# A nanobody against an EVE domain-containing protein

The site on this EVE domain-containing protein posed a familiar chemical problem: its helices and loops mixed greasy side chains with charged ones. Covering the greasy ones releases water, but covering a charge costs energy unless a partner is supplied. How could a nanobody manage both?

No binding was measured here; every structure and outcome came from prediction.

The target sequence: MNYEGHYLILKRADYTRELCLTATESVMALIQCGFWPLYKQTPCKNIVKSGEKVLIYLPGDEPDTQHVMGSFTIAKVTPWTTFHKRKYPLQLDAEPSVVLEMTDVEVFDLPVPIKPLLDKLDLTPTNRQKWGCVMVGGMRRITPNDYSLLSSM

The starting nanobody: EVQLVESGGGLVQPGGSLRLSCAASGVTSSVNAMGWFRQAPGKGREFVATHLTIGRLRRTNYADSVKGRFTISRDNAGNSVYLQMNSLRAEDTAVYYCLFYQIVRSGDEPPPKYWGQGTQVTVSS

In silico complex, binder last:
């Protein structure tokens, strides 16, 4: 029996590099390298499986943020190695634990804004001012309803 | 190994225009930046403009002193970058250096940077 999870993962801008990458640019760099690192403290790290679907959310207060900008399917979950470190295109503040190898990557022509959907999402806290706390740790399991709403606009 | 060849410098009157070119060879990454820095006599090297490439994504950045006057562009293959300099002023006089910056890491070393030899731009009446 297959159990299919749906996840929301976040990526912030990478302002510590010389060229300063926006959140969107940072995601595009990860797509080019083909894998997404998870850290010791990242939620869902130990439950994610091949075949499961992930939506990419951009938090922040810049023009390209507060949108779901794309999706991918987890091809494999593998340990972080020196191969990944050599190819990783962004700033590392800590040593990753595992990587999500990505397949079926989609970058949305029209990113899905989160704000108009807050009333309809299971993810939305009762106090909407606490929205910023929803993504603590950078990754979260979401309901099939939320996946559908955040992937279909 | 990336190698850079600049061209297009010269002498021009104030208010005139020049177009600089930089051709790169040996580019192996689709995540990189190309751009221009300049150095006037007796001063440090100053940022002018960059063109960032991440796959199909393109972004340009400019120093405040050149915004609205200079335009950076890049050919579709991504091997050449151009700087169109309009409304030139005496303070634009400098040696202009092409930069190539590969964003992808190689082990623990910083990403490599490559500089051209420079091309002289002189704005004088």

Numbering ran sequentially along each chain, without an antibody scheme. Every edit was on the nanobody, and each step was compared with the best design so far. At the outset, the model could not place the nanobody with confidence.

## The CDR2 region

We began with isoleucine 54 to phenylalanine, in CDR2, which was predicted to bind worse than the start. The side chain became larger and aromatic, but neither version docked reliably, so contacts offered no explanation.

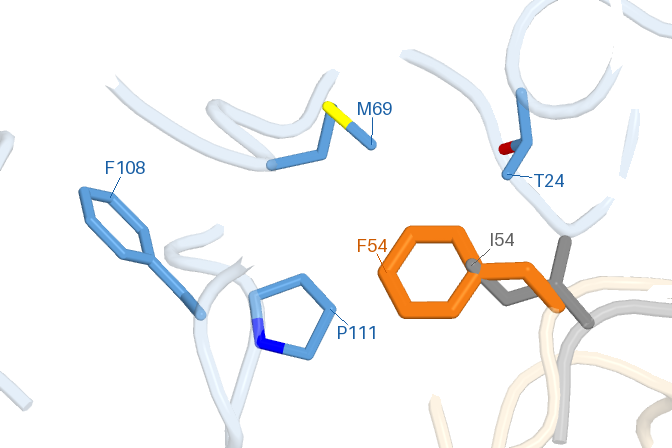
Isoleucine 54 to phenylalanine, superposed near target Thr24, Met69 and Phe108, with the old side chain gray, the new one orange and target residues blue. Only one of the repeated predictions is pictured each time, with dashes for its possible hydrogen bonds; some don't hold up in repeat predictions, and the text doesn't count them.

Next came isoleucine 54 to alanine with arginine 59 to glutamine, and the pair underperformed in silico. It removed hydrophobic bulk and a positive charge from CDR2. The placement remained uncertain, and we could not separate the effects.

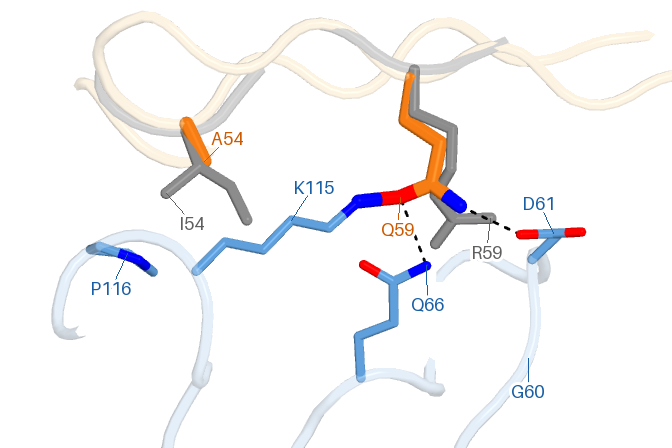
Isoleucine 54 to alanine and arginine 59 to glutamine, superposed near target Asp61, Gln66 and Lys115.

Glycine 55 to asparagine was also computed to be unfavorable. A side chain restricts the backbone freedom that glycine gives a loop, but with no dependable complex, that explanation stayed a guess.

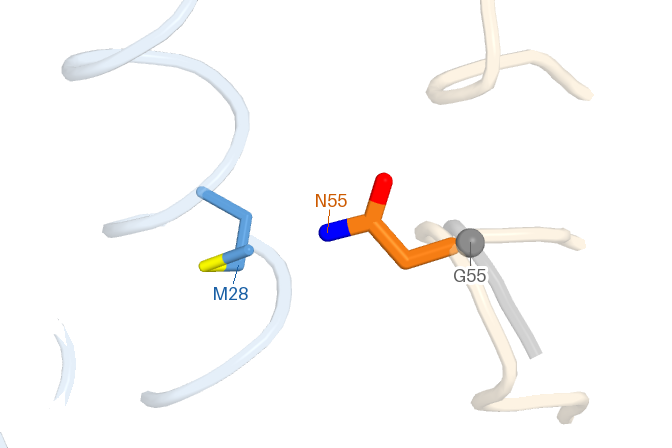
Glycine 55 to asparagine, superposed near target Met28.

Then we took threonine 50 to tyrosine with leucine 52 to isoleucine, and the design was predicted to bind far better. A defined pose emerged, with both new CDR2 side chains against the target's Leu19. An aromatic ring and a branched hydrocarbon plausibly made a good cover for that leucine, though neither could claim sole credit. We carried both forward as the best design so far.

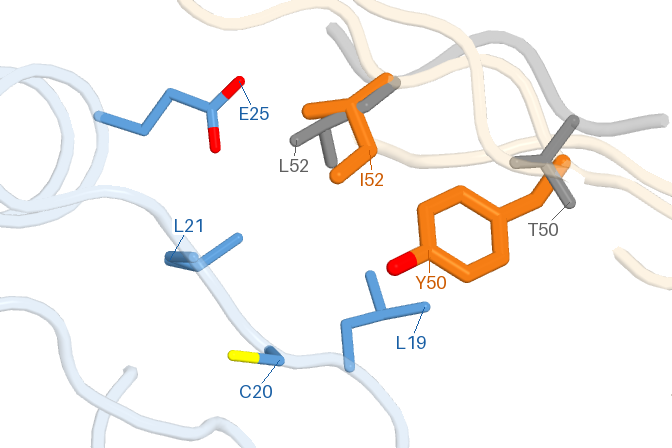
Threonine 50 to tyrosine and leucine 52 to isoleucine, with target Leu19, Cys20, Leu21 and Glu25.

## CDR3 and CDR1

In CDR3, arginine 105 to lysine with aspartate 108 to glycine was expected to reduce affinity sharply. Arg105 had only grazed the target's Lys87, and Asp108 its Arg86, yet the variant had no reliable pose. Such light contacts did little to explain the loss.

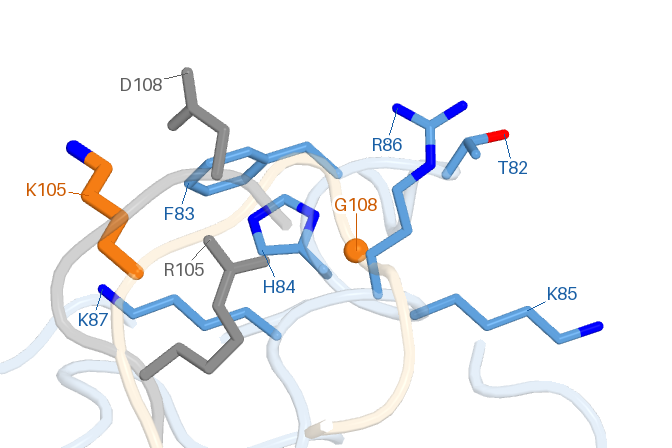
Arginine 105 to lysine and aspartate 108 to glycine, superposed near target Arg86 and Lys87.

Proline 110 to glutamine left the nanobody less likely to bind, by the model. Neither residue kept a lasting contact with the target. Perhaps the proline ring helped by stiffening CDR3.

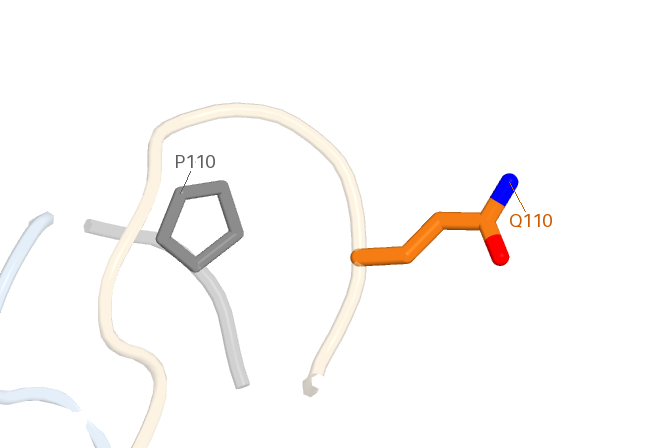
Proline 110 to glutamine, superposed, with no target residue close enough to draw.

What about arginine 105 to lysine alone? It underperformed badly in silico. The brush with the target's Lys87 again gave way to uncertain docking, so this edit was damaging even with Asp108 intact. Since lysine kept the charge, arginine's reach or its flat, hydrogen-bonding guanidinium group may have mattered.

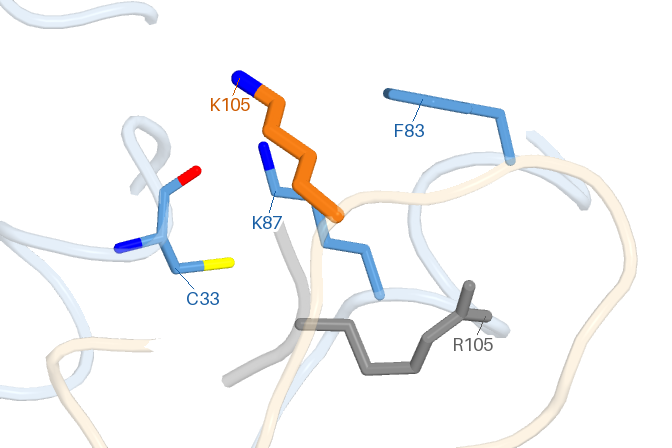
Arginine 105 to lysine, superposed near target Cys33, Phe83 and Lys87.

Serine 30 to lysine, in CDR1, together with isoleucine 103 to proline, in CDR3, was computed to be strongly unfavorable. Ser30 had made no persistent contact, whereas Ile103 had rested on the target's Leu19. The variant could not be placed confidently. Proline might have bent the loop and uncovered the leucine, but the lysine could also have contributed.

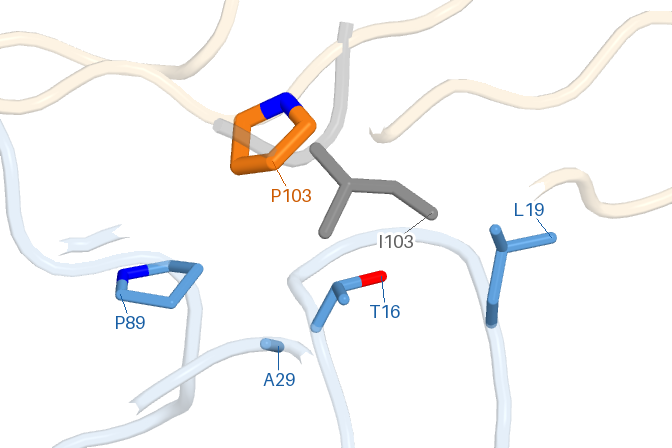
Isoleucine 103 to proline, superposed near target Thr16, Leu19, Ala29 and Pro89.

With tyrosine 101 to arginine, the design was predicted to bind much worse. This CDR3 ring had lain across the target's Thr16, Glu18 and Leu19, and with arginine no clear pose remained. A positive charge near a glutamate sounded attractive, but the position apparently needed a hydrophobic surface for the leucine.

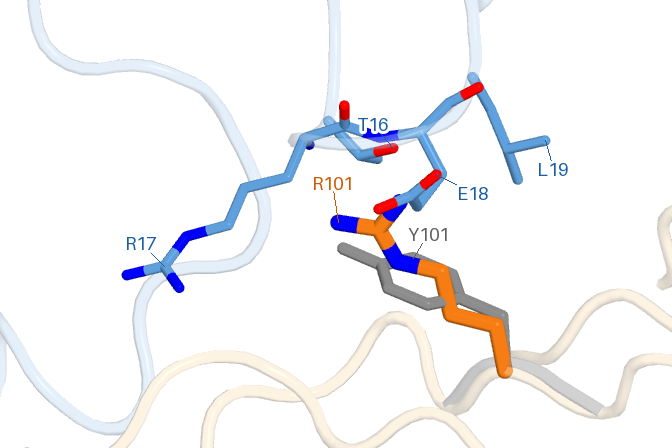
Tyrosine 101 to arginine, superposed near target Thr16, Glu18 and Leu19.

Tyrosine 101 to leucine was expected to reduce affinity. Leucine still met the target's Leu19 but missed Thr16 and Glu18, while the nanobody's Leu99 picked up contact with Glu18. Hydrophobic character seemed enough to preserve docking, with the broader ring the better fit.

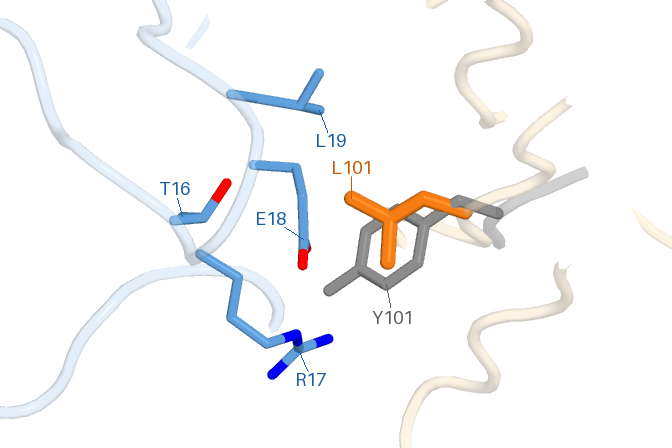
Tyrosine 101 to leucine, with target Thr16, Glu18 and Leu19.

Arginine 105 to asparagine made binding far less likely, by the model. Arginine's glancing contact with the target's Lys87 was gone, along with any dependable pose. Neither a short amide nor lysine's charge had replaced it, which suggested a need for arginine itself that this contact did not explain.

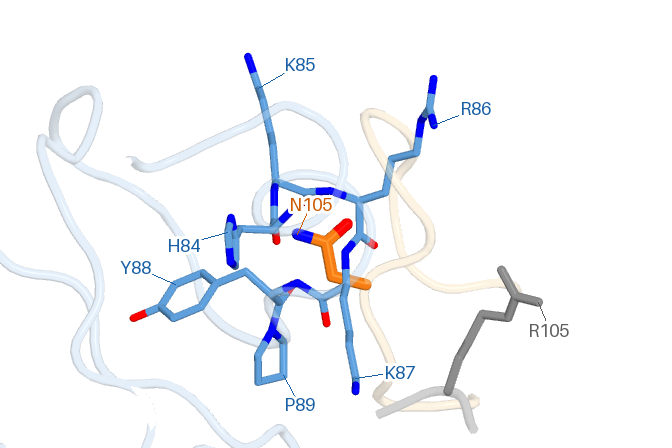
Arginine 105 to asparagine, superposed near target Arg86, Lys87 and Tyr88.

Serine 30 to aspartate, paired with lysine 113 to histidine, underperformed in silico. Position 30 stayed without a regular partner. In CDR3, Lys113 had lain against the target's Glu18 and formed a salt bridge, whereas the shorter, mostly neutral histidine scarcely reached it. The lost charge pair was a likely cause, though it was not isolated.

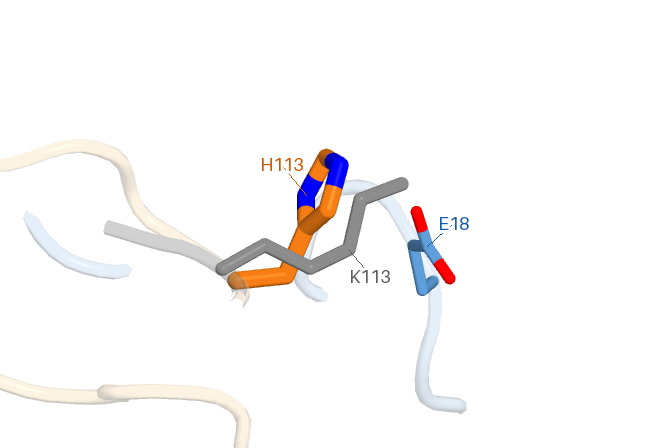
Lysine 113 to histidine, with target Glu18.

## CDR2 and CDR3 around the target's Leu19 and Glu25

Isoleucine 52 to leucine with proline 111 to glutamate was computed to be highly unfavorable. Residue 52 moved from the target's Leu19 to Leu21 and Glu25. The nanobody's Leu57 lost touch with Thr24, Arg59 with Thr22, and Tyr101 with Thr16. Position 111 had no stable contact either way. Different branching at 52 may have shifted the fit, but removing a CDR3 proline could have done so too.

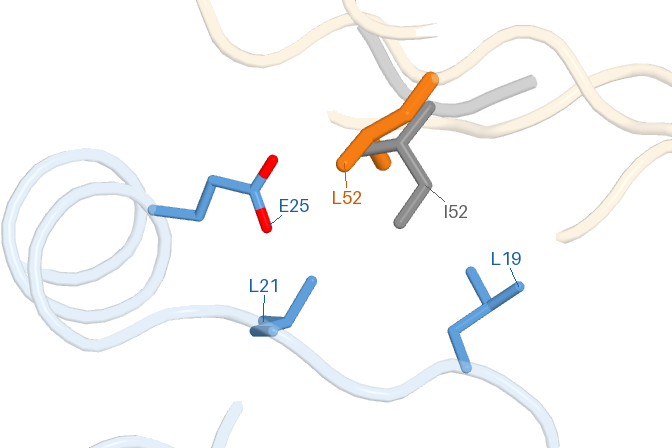
Isoleucine 52 to leucine, with target Leu19, Leu21 and Glu25.

For leucine 57 to glutamine with arginine 59 to histidine, the model predicted far worse binding. Leu57 had covered Thr24, Glu25 and Met28 on the target's helix. Arg59 had touched Thr22 and Glu25, salt-bridged to that glutamate and hydrogen-bonded to the backbone of Cys20. The variant found no convincing pose, plausibly because CDR2 gave up both a greasy contact and a long, charged anchor.

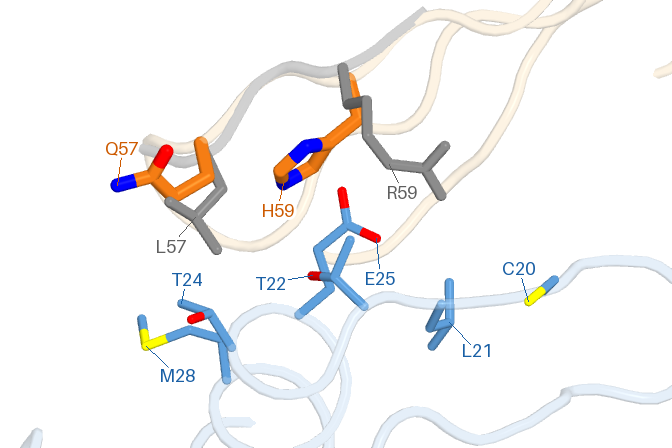
Leucine 57 to glutamine and arginine 59 to histidine, superposed near target Cys20, Thr24, Glu25 and Met28.

Combining arginine 59 to histidine with tyrosine 101 to lysine was expected to cut affinity greatly. This removed the arginine that held the target's Cys20 and Glu25, and the ring that covered Thr16, Glu18 and Leu19. Docking became unreliable. That echoed the earlier positive charge at 101, although either edit might have been responsible.

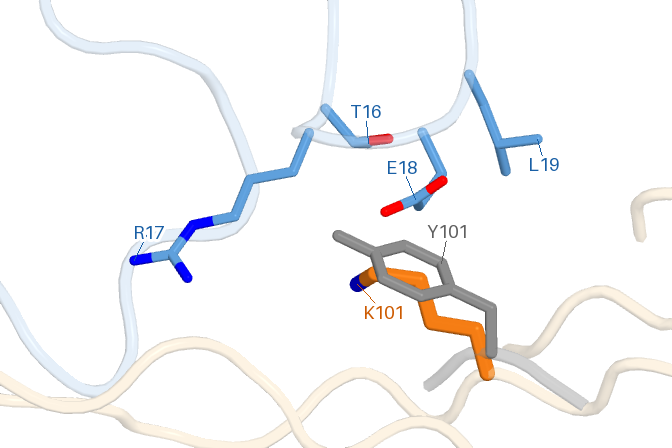
Tyrosine 101 to lysine, superposed near target Thr16, Glu18 and Leu19.

## CDR1 and the target's Gln32

Valine 31 to asparagine, in CDR1, outperformed the best design so far in silico. Both side chains lay against the target's Gln32, and an amide may have suited that polar neighbor better, though no hydrogen bond appeared. Elsewhere, the nanobody's Ile52 gained contact with Leu21, while Tyr101 let go of Thr16 and Glu18, suggesting a small reseating. We kept Asn31 in the new best design so far.

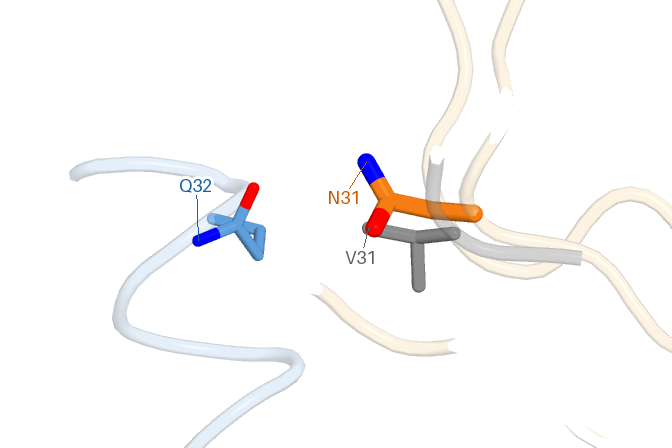
Valine 31 to asparagine, with target Gln32.

## Around the target's Glu18 and Met28

Leucine 99 to glutamate, at the base of CDR3, was predicted to bind far worse. Leucine had sat against the target's Glu18, and the replacement left no trustworthy pose. Repulsion between neighboring carboxylates was a natural reading, along with lost hydrophobic packing.

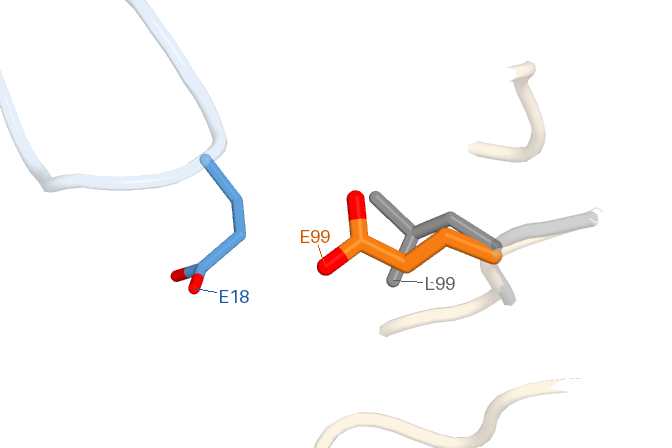
Leucine 99 to glutamate, superposed near target Glu18.

Leucine 57 to methionine with leucine 99 to alanine fell far behind in silico. Methionine retained leucine's contacts with the target's Thr24, Glu25 and Met28, but alanine no longer held on to Glu18. The nanobody's Ile52 also left Leu21, and Arg59 lost its hydrogen bond to Cys20. A gap at 99 could have loosened the interface, though methionine's share was unknown.

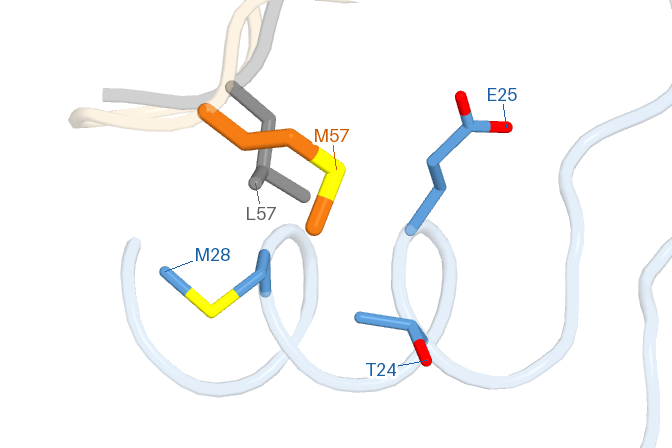
Leucine 57 to methionine, with target Thr24, Glu25 and Met28.

## The whole interface

The best design overall carried threonine 50 to tyrosine, leucine 52 to isoleucine and valine 31 to asparagine. It was predicted to bind far better than the start, with moderate confidence in its interface.

Its sequence: EVQLVESGGGLVQPGGSLRLSCAASGVTSSNNAMGWFRQAPGKGREFVAYHITIGRLRRTNYADSVKGRFTISRDNAGNSVYLQMNSLRAEDTAVYYCLFYQIVRSGDEPPPKYWGQGTQVTVSS

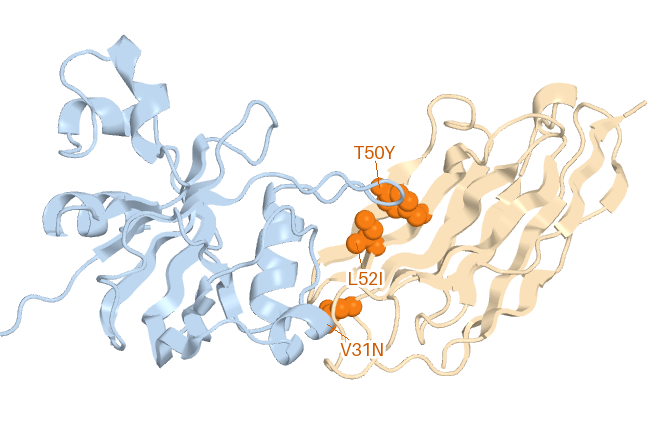
The final complex, with the target pale blue, the nanobody pale orange and side chains that differ from the start as orange spheres.

So what did this target want? The predictions favored a hydrophobic cover for its Leu19, supplied by the nanobody's Ala33, Tyr50, Tyr101 and Ile103, with the aromatic ring preferred at 101. Branched hydrocarbons continued that surface: Ile52 and Ile54 met the target's Leu21, Ile54 and Leu57 its Met28, and Val104 its Ala29, Gln32 and Cys33. Beside Gln32, a small amide was favored at nanobody position 31.

The modelled interface gave the target's glutamates long, positive partners: Arg59 for Glu25, and Lys113 for Glu18, which was also flanked by Leu99 and the framework's Phe37 and Trp115. Target backbone offered further anchors, with Tyr50 and Arg59 hydrogen-bonding to Cys20, and Arg105 to Tyr88. That last bond, seen in the final design, might explain the preference for arginine.

The predictions argued against a positive charge at nanobody position 101, an acid at 99, lysine or asparagine at 105, and glutamine in place of Pro110. More tentatively, since those edits came in pairs, they favored keeping Ile52, Leu57, Arg59, Ile103, Pro111 and Lys113.